# Fitting an antibody to a charged and aromatic surface

How can one binder accommodate both charged groups that favor water and hydrophobic groups that favor burial? This site on a phage tail lysozyme domain-containing protein from an Alphaproteobacteria bacterium mixes the two across its helices and loops.

Target sequence: MLPPYWHFEQHHIKAIVDTAYEESGFRPCVKSRDGSVGLWQWRGSRRVYLHWRANTPATTCVSAESQVRFMIDELLTRREASAFFAARDYHTARSIFVRGFEVRRADLIRRAGL

Starting antibody Fv: VH: EVKLHQSGAELVNPGASVKISCKAPGYDTISYLIEWVKQRPGHGLEWIGEIDIEDGNTNYNEKFKDKATFTADTSSNTAYMQLSSLTSDDSAVYYCAKLPEFYWGQGTTVTVSS VL: DIELTQSPSSMYASLGERVTITCKASQDVGRYLNWFQQKPGKSPKTLIYHTNYLADGVPSRFSGSGSGQDYSLIISSLEFEDMGIYYCLQDLDDTKTFGGGTKLELK

Co-folded model of the target and the binder:
């Protein structure tokens, strides 16, 4: 659940959705060779925490709804959350989201021109 | 309190190798990671790396890439760390820990004779 | 690598005092900051995971807070058994990092 005063505008939603498209092709059950899973390709400890919070066994796909809830929780706990919601355009919102949320995705940062 | 079970203390010669085991309680159907941690006498905790016991994916601290090798036996819920080319700097207590719950093992003392 | 700087490195406190230990990260780690207690000769014990979730069996006098780069472990009223060394750990990405530790001694 979003805090009552946080509001997603169209450019925020597009930034989040386009990132999911680039990471997974909107496939919530995709698993990559490096063990990354889902819409926003969580790996390592973050993947383990996704399954744990969703109470979902390792071999079972976490529901898209649970993935969205987990992504929002991660986003809202970042220091840059206020900057993300204050962004007035897609490129700014996308840059903040990718840099703050998709840490260690150098190829994604490079491709997005961020 | 849930604890991981580690193999017993090792007294070894310089240049030798040692293999430490870490057995987790029956979580063979859920996603988890085994973390390996070094603590030299009088020093803090130092992260060595981790292994996903389900798919075998590993992440290593760069300092330990040529020192430690992780393996796992999924059927017994046991992870292993092999330390190679031992020197006196490798004398330490080695811990394993299980994510997501952060359960710790009792530690394995490795003493490299001088 | 993400560096964690704990402050103070050591401290004395009296029974019943409120104790605050800080952990500063070199970059934003979000929710992924954890706290452990270690007593001499023992393995670490998990106190707090993900900034502010209390681990099972940990007394409610322990709490965690913070966001971004600045995190705190708080003991609301110090007890004798709380002496030991406290470590923070970040687990945001594939590489994890411990802080240098804070030794807490009874005054």
């Amino acid at each position: 659940m979003l805090p009552p005063y946080w509001h997603f505008e169209q450019h925020h939603i597009k930034a989040i959705v386009d990132t999911a498209y680039e990471e997974s092709g909107f496939r919530p059950c995709v698993k990559s060779r490096d063990g990354s899973v889902g819409l926003w390709q969580w790996r390592g400890s973050r993947r383990v925490y996704l399954h744990w919070r969703a109470n979902t066994p390792a071999t079972t796909c976490v529901s898209a709804e649970s993935q969205v809830r987990f992504m929002i929780d991660e986003l809202l706990t970042r220091r840059e959350a206020s900057a993300f919601f204050a962004a007035r355009d897609y490129h700014t919102a996308r840059s903040i989201f990718v840099r703050g949320f998709e840490v260690r995705r150098a190829d994604l940062i490079r491709r997005a021109g961020l | 309190e849930v604890k991981l079970h580690q193999s017993g203390a090792e007294l070894v010669n310089p240049g030798a190798s040692v293999k430490i085991s870490c057995k987790a309680p029956g979580y063979d159907t859920i996603s988890y990671l085994i973390e390996w941690v070094k603590q030299r006498p009088g020093h803090g905790l130092e992260w060595i790396g981790e292994i996903d016991i389900e798919d075998g994916n590993t992440n290593y601290n760069e300092k330990f890439k040529d020192k430690a090798t992780f393996t796992a036996d999924t059927s017994s819920n046991t992870a292993y760390m092999q330390l190679s080319s031992l020197t006196s700097d490798d004398s330490a207590v080695y811990y394993c820990a299980k994510l997501p719950e952060f359960y710790w093992g009792q530690g394995t003392t490795v003493t490299v004779s001088s | 690598d993400i560096e964690l700087t704990q402050s103070p490195s050591s401290m004395y406190a009296s029974l019943g005092e409120r104790v605050t230990i800080t952990c500063k990260a070199s970059q934003d780690v979000g929710r992924y900051l954890n706290w452990f207690q270690q007593k001499p000769g023992k393995s670490p014990k998990t106190l707090i995971y993900h900034t502010n979730y209390l681990a099972d069996g940990v007394p409610s006098r322990f709490s965690g807070s913070g966001s971004g780069q600045d995190y705190s472990l708080i003991i609301s009223s110090l007890e004798f058994e709380d002496m030991g060394i406290y470590y923070c750990l970040q687990d945001l990405d594939d590489t994890k990092t411990f802080g240098g530790g804070t030794k807490l001694e009874l005054k």

Numbering is sequential along each chain, not by an antibody convention. All structures and binding effects here come from computation, not measurement. Each variant is built on and compared with the reference, the best design so far.

## 1. CDR-H1 and CDR-L1

Would heavy-chain Ser31Ile + light-chain Gly30Thr bind more weakly or more strongly than the starting design?

More weakly, the prediction says. Ser31 hydrogen-bonds to target Arg47 and touches target Val48, His51 and Ala58, whereas isoleucine finds no lasting contact. Thr30 settles against target Arg78. Losing the small hydroxyl side chain may be the cost, but neither mutation is isolated.

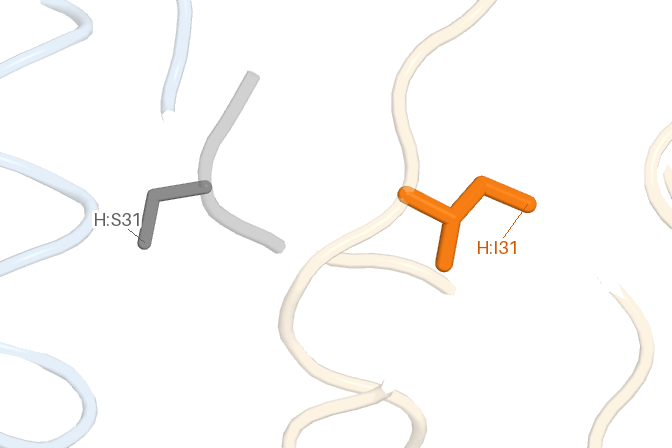
Heavy-chain Ser31Ile, with the old side chain in gray overlaid on the new in orange; target residues, blue in other close-ups, are too distant to draw. Each close-up shows one of several predicted models, with close polar atoms joined by dashes; only those that persist from model to model count as bonds in the text.

## 2. CDR-L1

If we swap in light-chain Asp28Arg, does the binder hold on any differently?

Yes, it is predicted to hold on better, and this variant becomes the reference. Asp28 forms a salt bridge with target Arg78 and a hydrogen bond to the backbone of target Arg79, but sits near target Glu80. Arginine keeps only the packing against Arg79. Relief from repulsion between the two acids may outweigh the lost bonds, although heavy-chain contacts also shift.

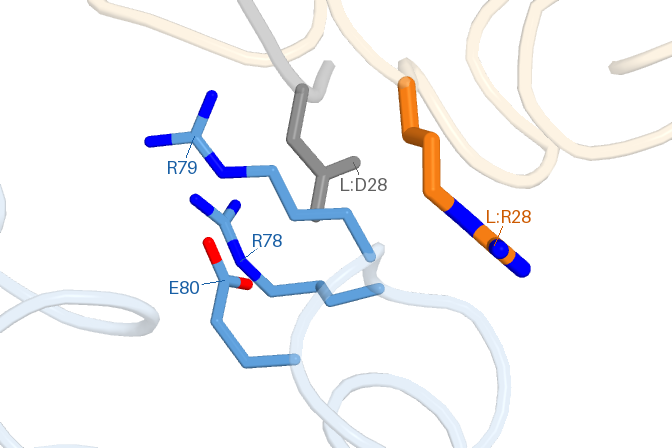
Light-chain Asp28Arg with target Arg78, Arg79 and Glu80.

## 3. CDR-H2

Is the heavy-chain Asp52Ser variant a better binder than the reference?

No, it is modelled as far poorer. Asp52 only grazes target Arg47 in the reference, while serine hydrogen-bonds to it. A negative charge near this arginine may be worth more than a neutral hydrogen bond.

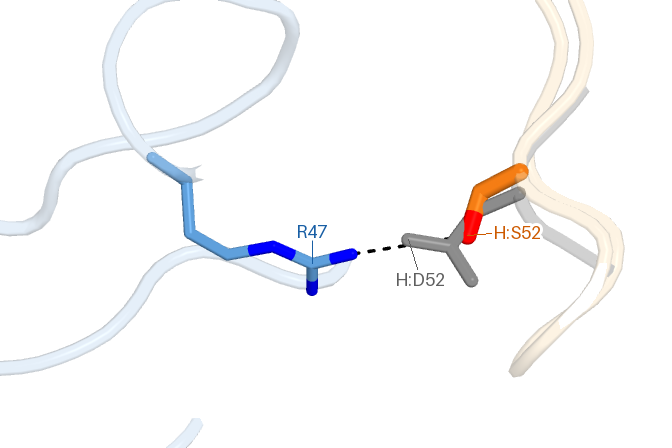
Heavy-chain Asp52Ser with target Arg47.

## 4. CDR-H3 and CDR-L3

Would heavy-chain Glu101Met + light-chain Lys96Leu weaken or strengthen binding?

It is predicted to weaken it greatly. Methionine rests against target Trp52, which glutamate hardly reaches, while leucine loses lysine's hydrogen bond to target Ser45. Both replace a charge with a hydrophobic group, and either could be responsible.

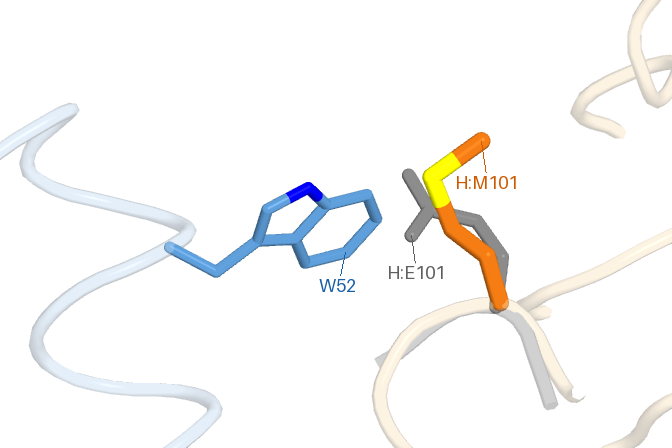
Heavy-chain Glu101Met with target Trp52.

## 5. CDR-H3

Does heavy-chain Pro100Leu change the binder's hold?

Yes, the computed hold is much weaker. Proline lies against target Val48, Tyr49 and Trp52; leucine keeps the first two but trades Trp52 for target Ser45. Proline's rigid ring probably helps shape the loop to this helix.

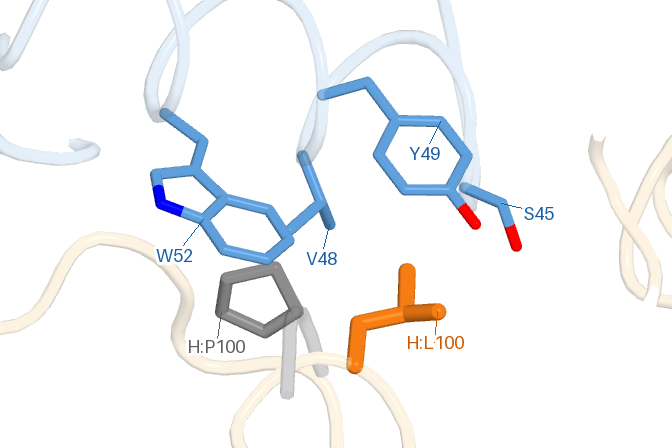
Heavy-chain Pro100Leu with target Ser45, Val48, Tyr49 and Trp52.

## 6. CDR-H1 and CDR-L3

Does heavy-chain Leu33Ile + light-chain Asp94Glu make a better binder?

No, a poorer one is predicted. Isoleucine preserves the contacts with target Gly44 and Val48, but glutamate loses aspartate's salt bridge to target Arg43. The longer acid may misplace its charge, though isoleucine's branching could also matter.

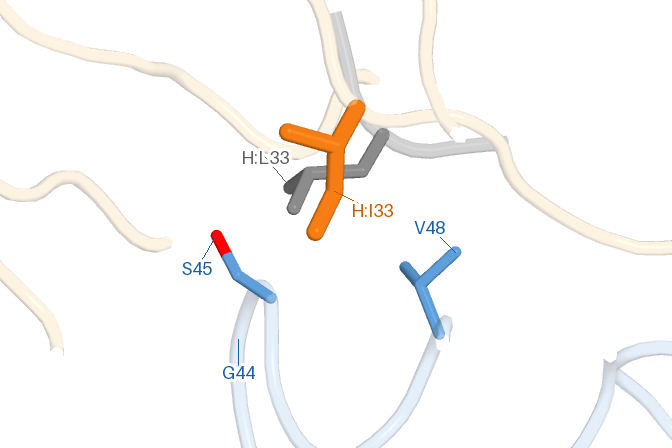
Heavy-chain Leu33Ile with target Gly44, Ser45 and Val48.

## 7. CDR-H1 and CDR-H3

Would heavy-chain Ser31Ala + Glu101Tyr bind more weakly or more strongly?

Far more weakly, by prediction. Alanine touches target Val48 as serine does, and tyrosine makes no stable contact where glutamate brushed target Trp52. These small contact changes do not explain so large a loss.

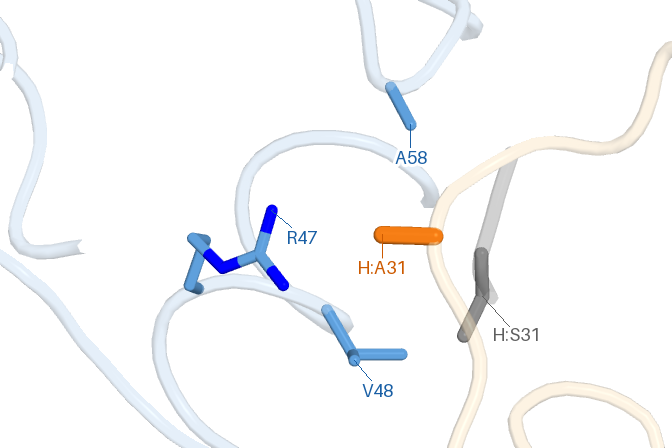
Heavy-chain Ser31Ala with target Arg47, Val48 and Ala58.

## 8. CDR-H1

If we swap in heavy-chain Ile30Leu, does the grip change?

Yes, it is expected to loosen. Isoleucine meets target His51, Trp52, Asn55 and Thr56, while leucine keeps only the last two. Since these side chains are isomers, shape probably decides whether the two rings are reached.

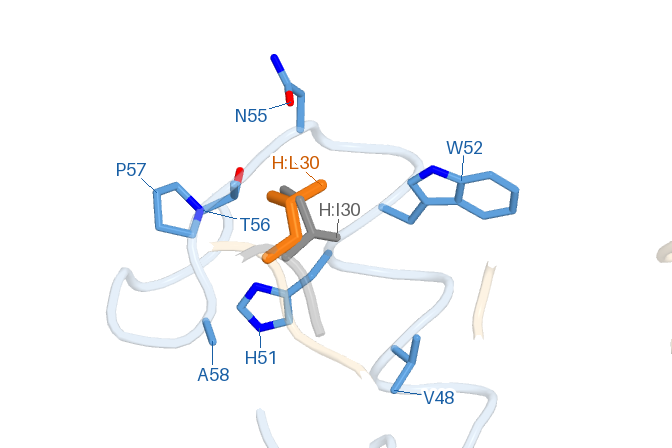
Heavy-chain Ile30Leu with target residues including His51, Trp52, Asn55 and Thr56.

## 9. CDR-L1 and CDR-L3

Is light-chain Tyr32Trp + Leu92Ile better than the reference?

No, they are predicted to be on par, so the reference stays. Tryptophan keeps tyrosine's contact with target Tyr49 and replaces its hydrogen bond to target Glu74 with packing. Isoleucine only skims target Arg78, where leucine rested. Both changes may be harmless, or they may cancel.

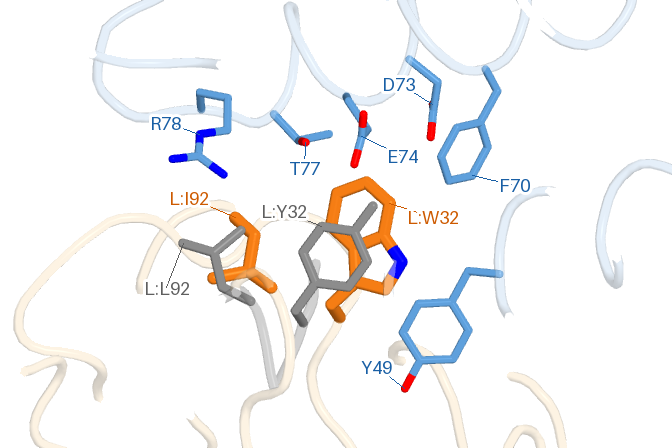
Light-chain Tyr32Trp + Leu92Ile with target residues including Tyr49, Glu74 and Arg78.

## 10. CDR-H1

Would heavy-chain Ser31Asp make binding weaker or stronger?

Much weaker, in the model. Aspartate retains serine's contact with target Val48, reaches target Ala58 and forms a salt bridge with target Arg47. Meanwhile, heavy-chain Glu54 loses its bridge to target Lys31. Another acid may disturb the neighboring charge pairs or be costly to strip of water.

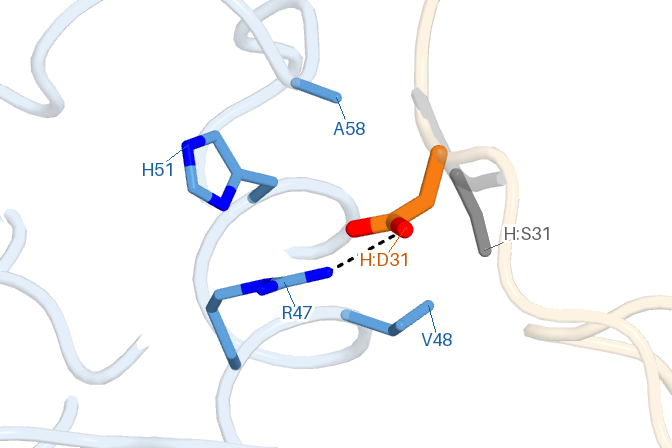
Heavy-chain Ser31Asp with target Arg47, Val48, His51 and Ala58.

## 11. CDR-H1 and CDR-L1

With heavy-chain Tyr32Asn + light-chain Arg28Asn, does the binder hold on differently?

Yes, its predicted hold improves, and both mutations enter the reference. Asn32 largely gives up tyrosine's contact with target Ala58. Asn28 still touches target Arg79, adds target Arg78 and hydrogen-bonds to target Glu80. A neutral amide plausibly suits this patch of mixed charge, but the credit cannot be assigned.

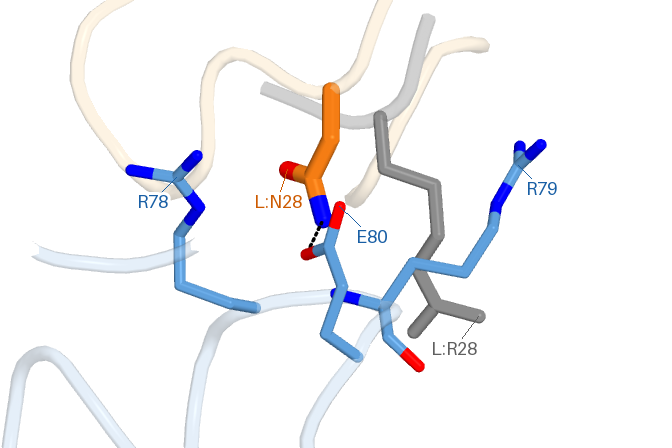
Light-chain Arg28Asn with target Arg78, Arg79 and Glu80.

## 12. CDR-L1

Is the light-chain Asn28Asp + Gly30Trp variant a better binder?

Yes, it is computed to be better and becomes the reference. Glycine scarcely reaches target Thr77, whereas tryptophan spreads across target Glu74, Arg78, Gly100 and Phe101. Asp28 exchanges asparagine's contacts for a hydrogen bond to the backbone of target Arg79, this time without crowding target Glu80. Burial by the broad indole ring is a plausible explanation, though tryptophan is not tested alone.

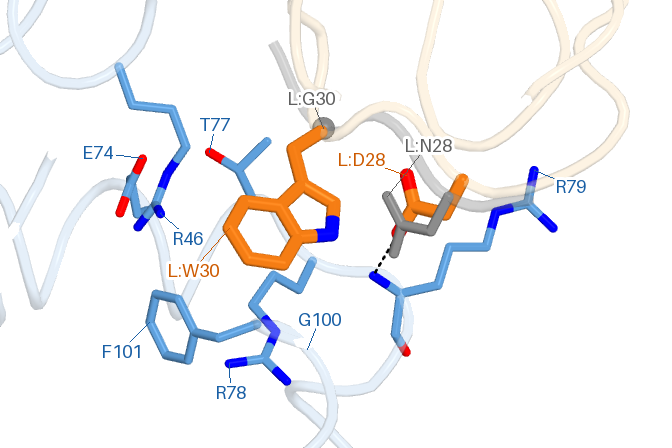
Light-chain Asn28Asp + Gly30Trp with target residues including Glu74, Arg78, Arg79, Gly100 and Phe101.

## 13. CDR-H1

Would heavy-chain Ile30Thr bind more weakly or more strongly?

Probably neither; the predictions are roughly equal, and isoleucine stays. Threonine loses target Asn55 but keeps target His51 and Trp52. Like isoleucine, and unlike leucine, it branches at the beta carbon, which may preserve the fit.

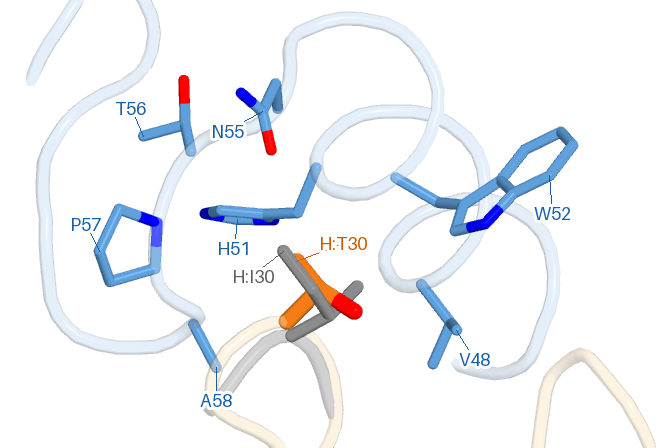
Heavy-chain Ile30Thr with target residues including His51, Trp52 and Asn55.

## 14. CDR-H1 and CDR-L3

If we swap in heavy-chain Thr29Phe + light-chain Lys96Trp, does the hold change?

Yes, the modelled hold drops sharply. Phenylalanine keeps threonine's contact with target Pro57 and its backbone hydrogen bond to target Ala58. Tryptophan loses lysine's hydrogen bond to target Ser45, and light-chain Tyr53 and Leu92 part from target Trp52 and Arg46, respectively. Together, the two bulky rings may unsettle the fit.

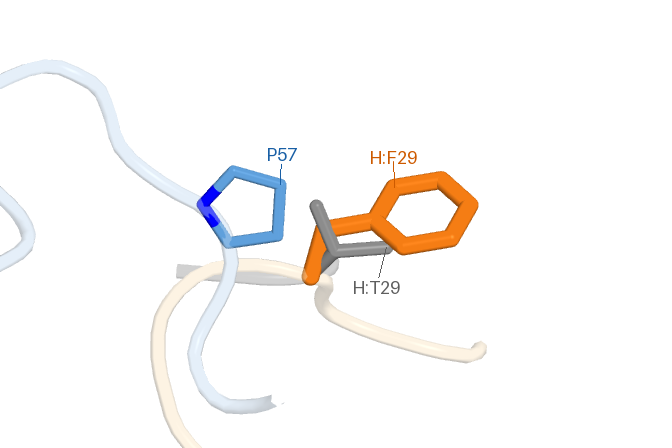
Heavy-chain Thr29Phe with target Pro57.

## 15. CDR-L1

Does light-chain Arg31Gln improve on the reference?

No, predicted binding is about the same, and arginine stays. Both side chains lean on target Thr77, suggesting that this contact needs no positive charge.

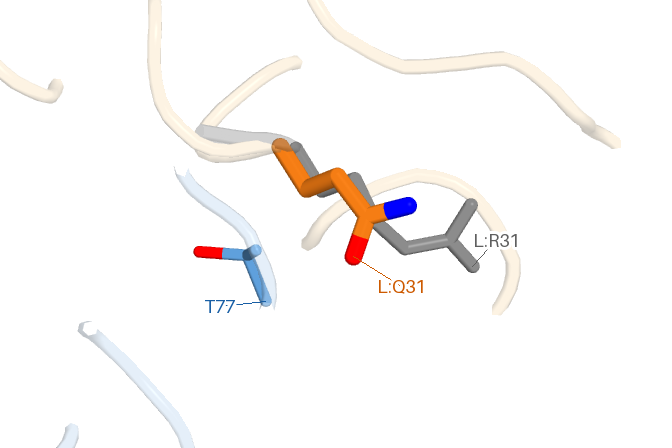
Light-chain Arg31Gln with target Thr77.

## 16. CDR-H1 and CDR-H3

Would heavy-chain Thr29Phe + Leu99Gly weaken or strengthen binding?

Neither is expected, so the reference stands. Phenylalanine again preserves the contact with target Pro57 and the backbone bond to target Ala58, which needs no particular side chain. Leucine and glycine both sit at the fringe of target Val48, so there may be little to lose.

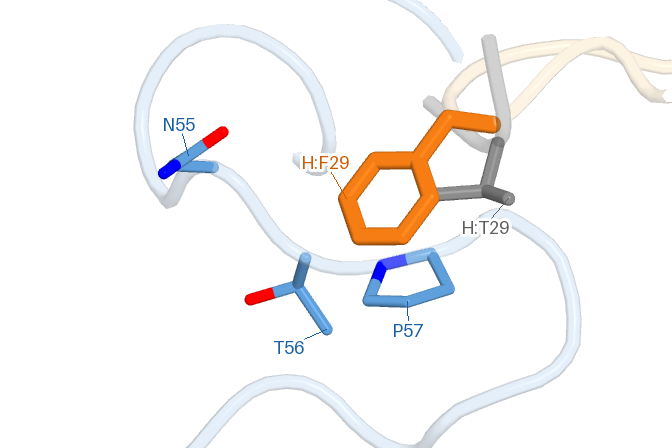
Heavy-chain Thr29Phe with target Asn55, Thr56 and Pro57.

## 17. CDR-H1 and CDR-L1

Does heavy-chain Ile30Phe + light-chain Arg31Tyr alter the grip?

Yes, it is predicted to weaken. Phenylalanine keeps isoleucine's contacts and adds target Thr56, while tyrosine still meets target Thr77. However, heavy-chain Leu33 leaves target Val48, and heavy-chain Asp55 loses its salt bridge to target Arg47. Either ring may gain room at its neighbors' expense.

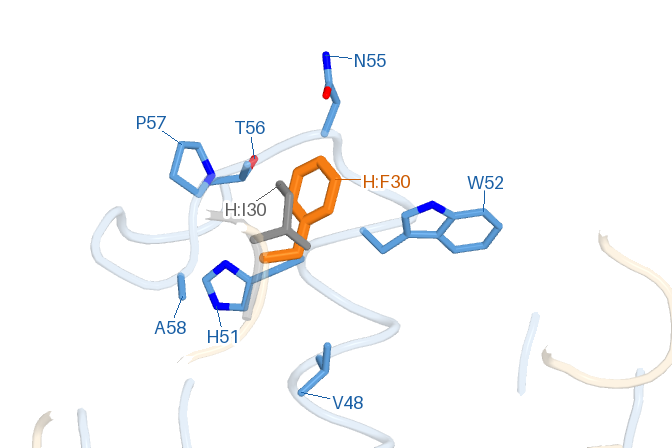
Heavy-chain Ile30Phe with target residues including His51, Trp52, Asn55 and Thr56.

## 18. CDR-H1 and CDR-L3

Is heavy-chain Ile30Thr + light-chain Lys96Trp a better binder than the reference?

No, they are computed to be on par, and neither mutation is kept. Threonine again retains target His51 and Trp52, while tryptophan gives up the hydrogen bond to target Ser45. That bond therefore seems dispensable. Each mutation of variant 14 is tolerated with another partner, suggesting that its loss depends on the combination.

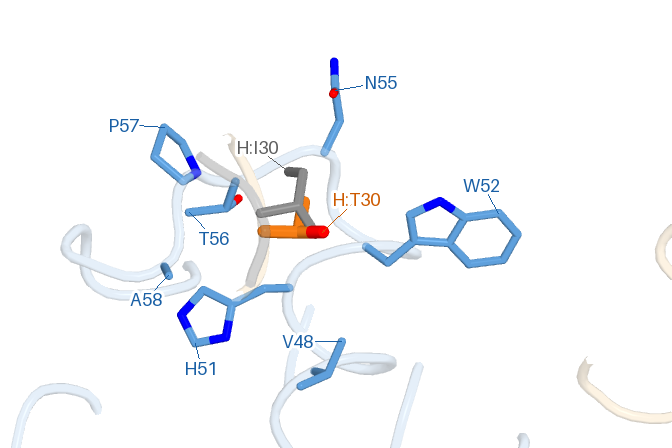
Heavy-chain Ile30Thr with target residues including His51, Trp52 and Asn55.

## The best design and what this target wants

Variant 12 is the overall best, with far better predicted binding than the start and a confidently modelled interface. It carries heavy-chain Tyr32Asn + light-chain Gly30Trp, with light-chain position 28 back at its original aspartate.

Final sequence: VH: EVKLHQSGAELVNPGASVKISCKAPGYDTISNLIEWVKQRPGHGLEWIGEIDIEDGNTNYNEKFKDKATFTADTSSNTAYMQLSSLTSDDSAVYYCAKLPEFYWGQGTTVTVSS VL: DIELTQSPSSMYASLGERVTITCKASQDVWRYLNWFQQKPGKSPKTLIYHTNYLADGVPSRFSGSGSGQDYSLIISSLEFEDMGIYYCLQDLDDTKTFGGGTKLELK

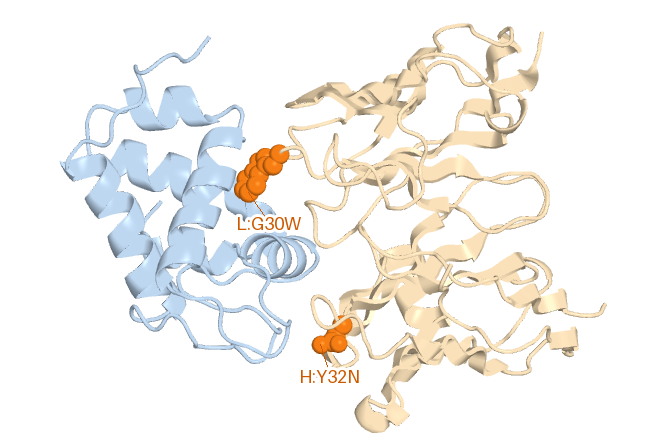
The final complex, with the target pale blue, the binder pale orange, and heavy-chain Tyr32Asn and light-chain Gly30Trp as orange spheres.

The predictions favor acids facing the target's basic residues: heavy-chain Asp52 and Asp55 near target Arg47 and Lys31, and light-chain Asp94 at target Arg43. Along the target helix bearing Val48, Tyr49 and Trp52, they favor a close fit from the heavy chain, with a beta-branched residue at 30, serine at 31 and proline at 100. The best design also uses aromatic side chains, placing light-chain Trp30 against target Arg78 and Phe101, and light-chain Tyr32 against target Tyr49 and Glu74.

The predictions argue against neutralizing heavy-chain Asp52 or replacing heavy-chain Ser31 or Pro100. Heavy-chain Glu101 also deserves caution, although it is only changed alongside other mutations. A new hydrogen bond or salt bridge does not by itself improve predicted binding, so check what the neighboring residues give up.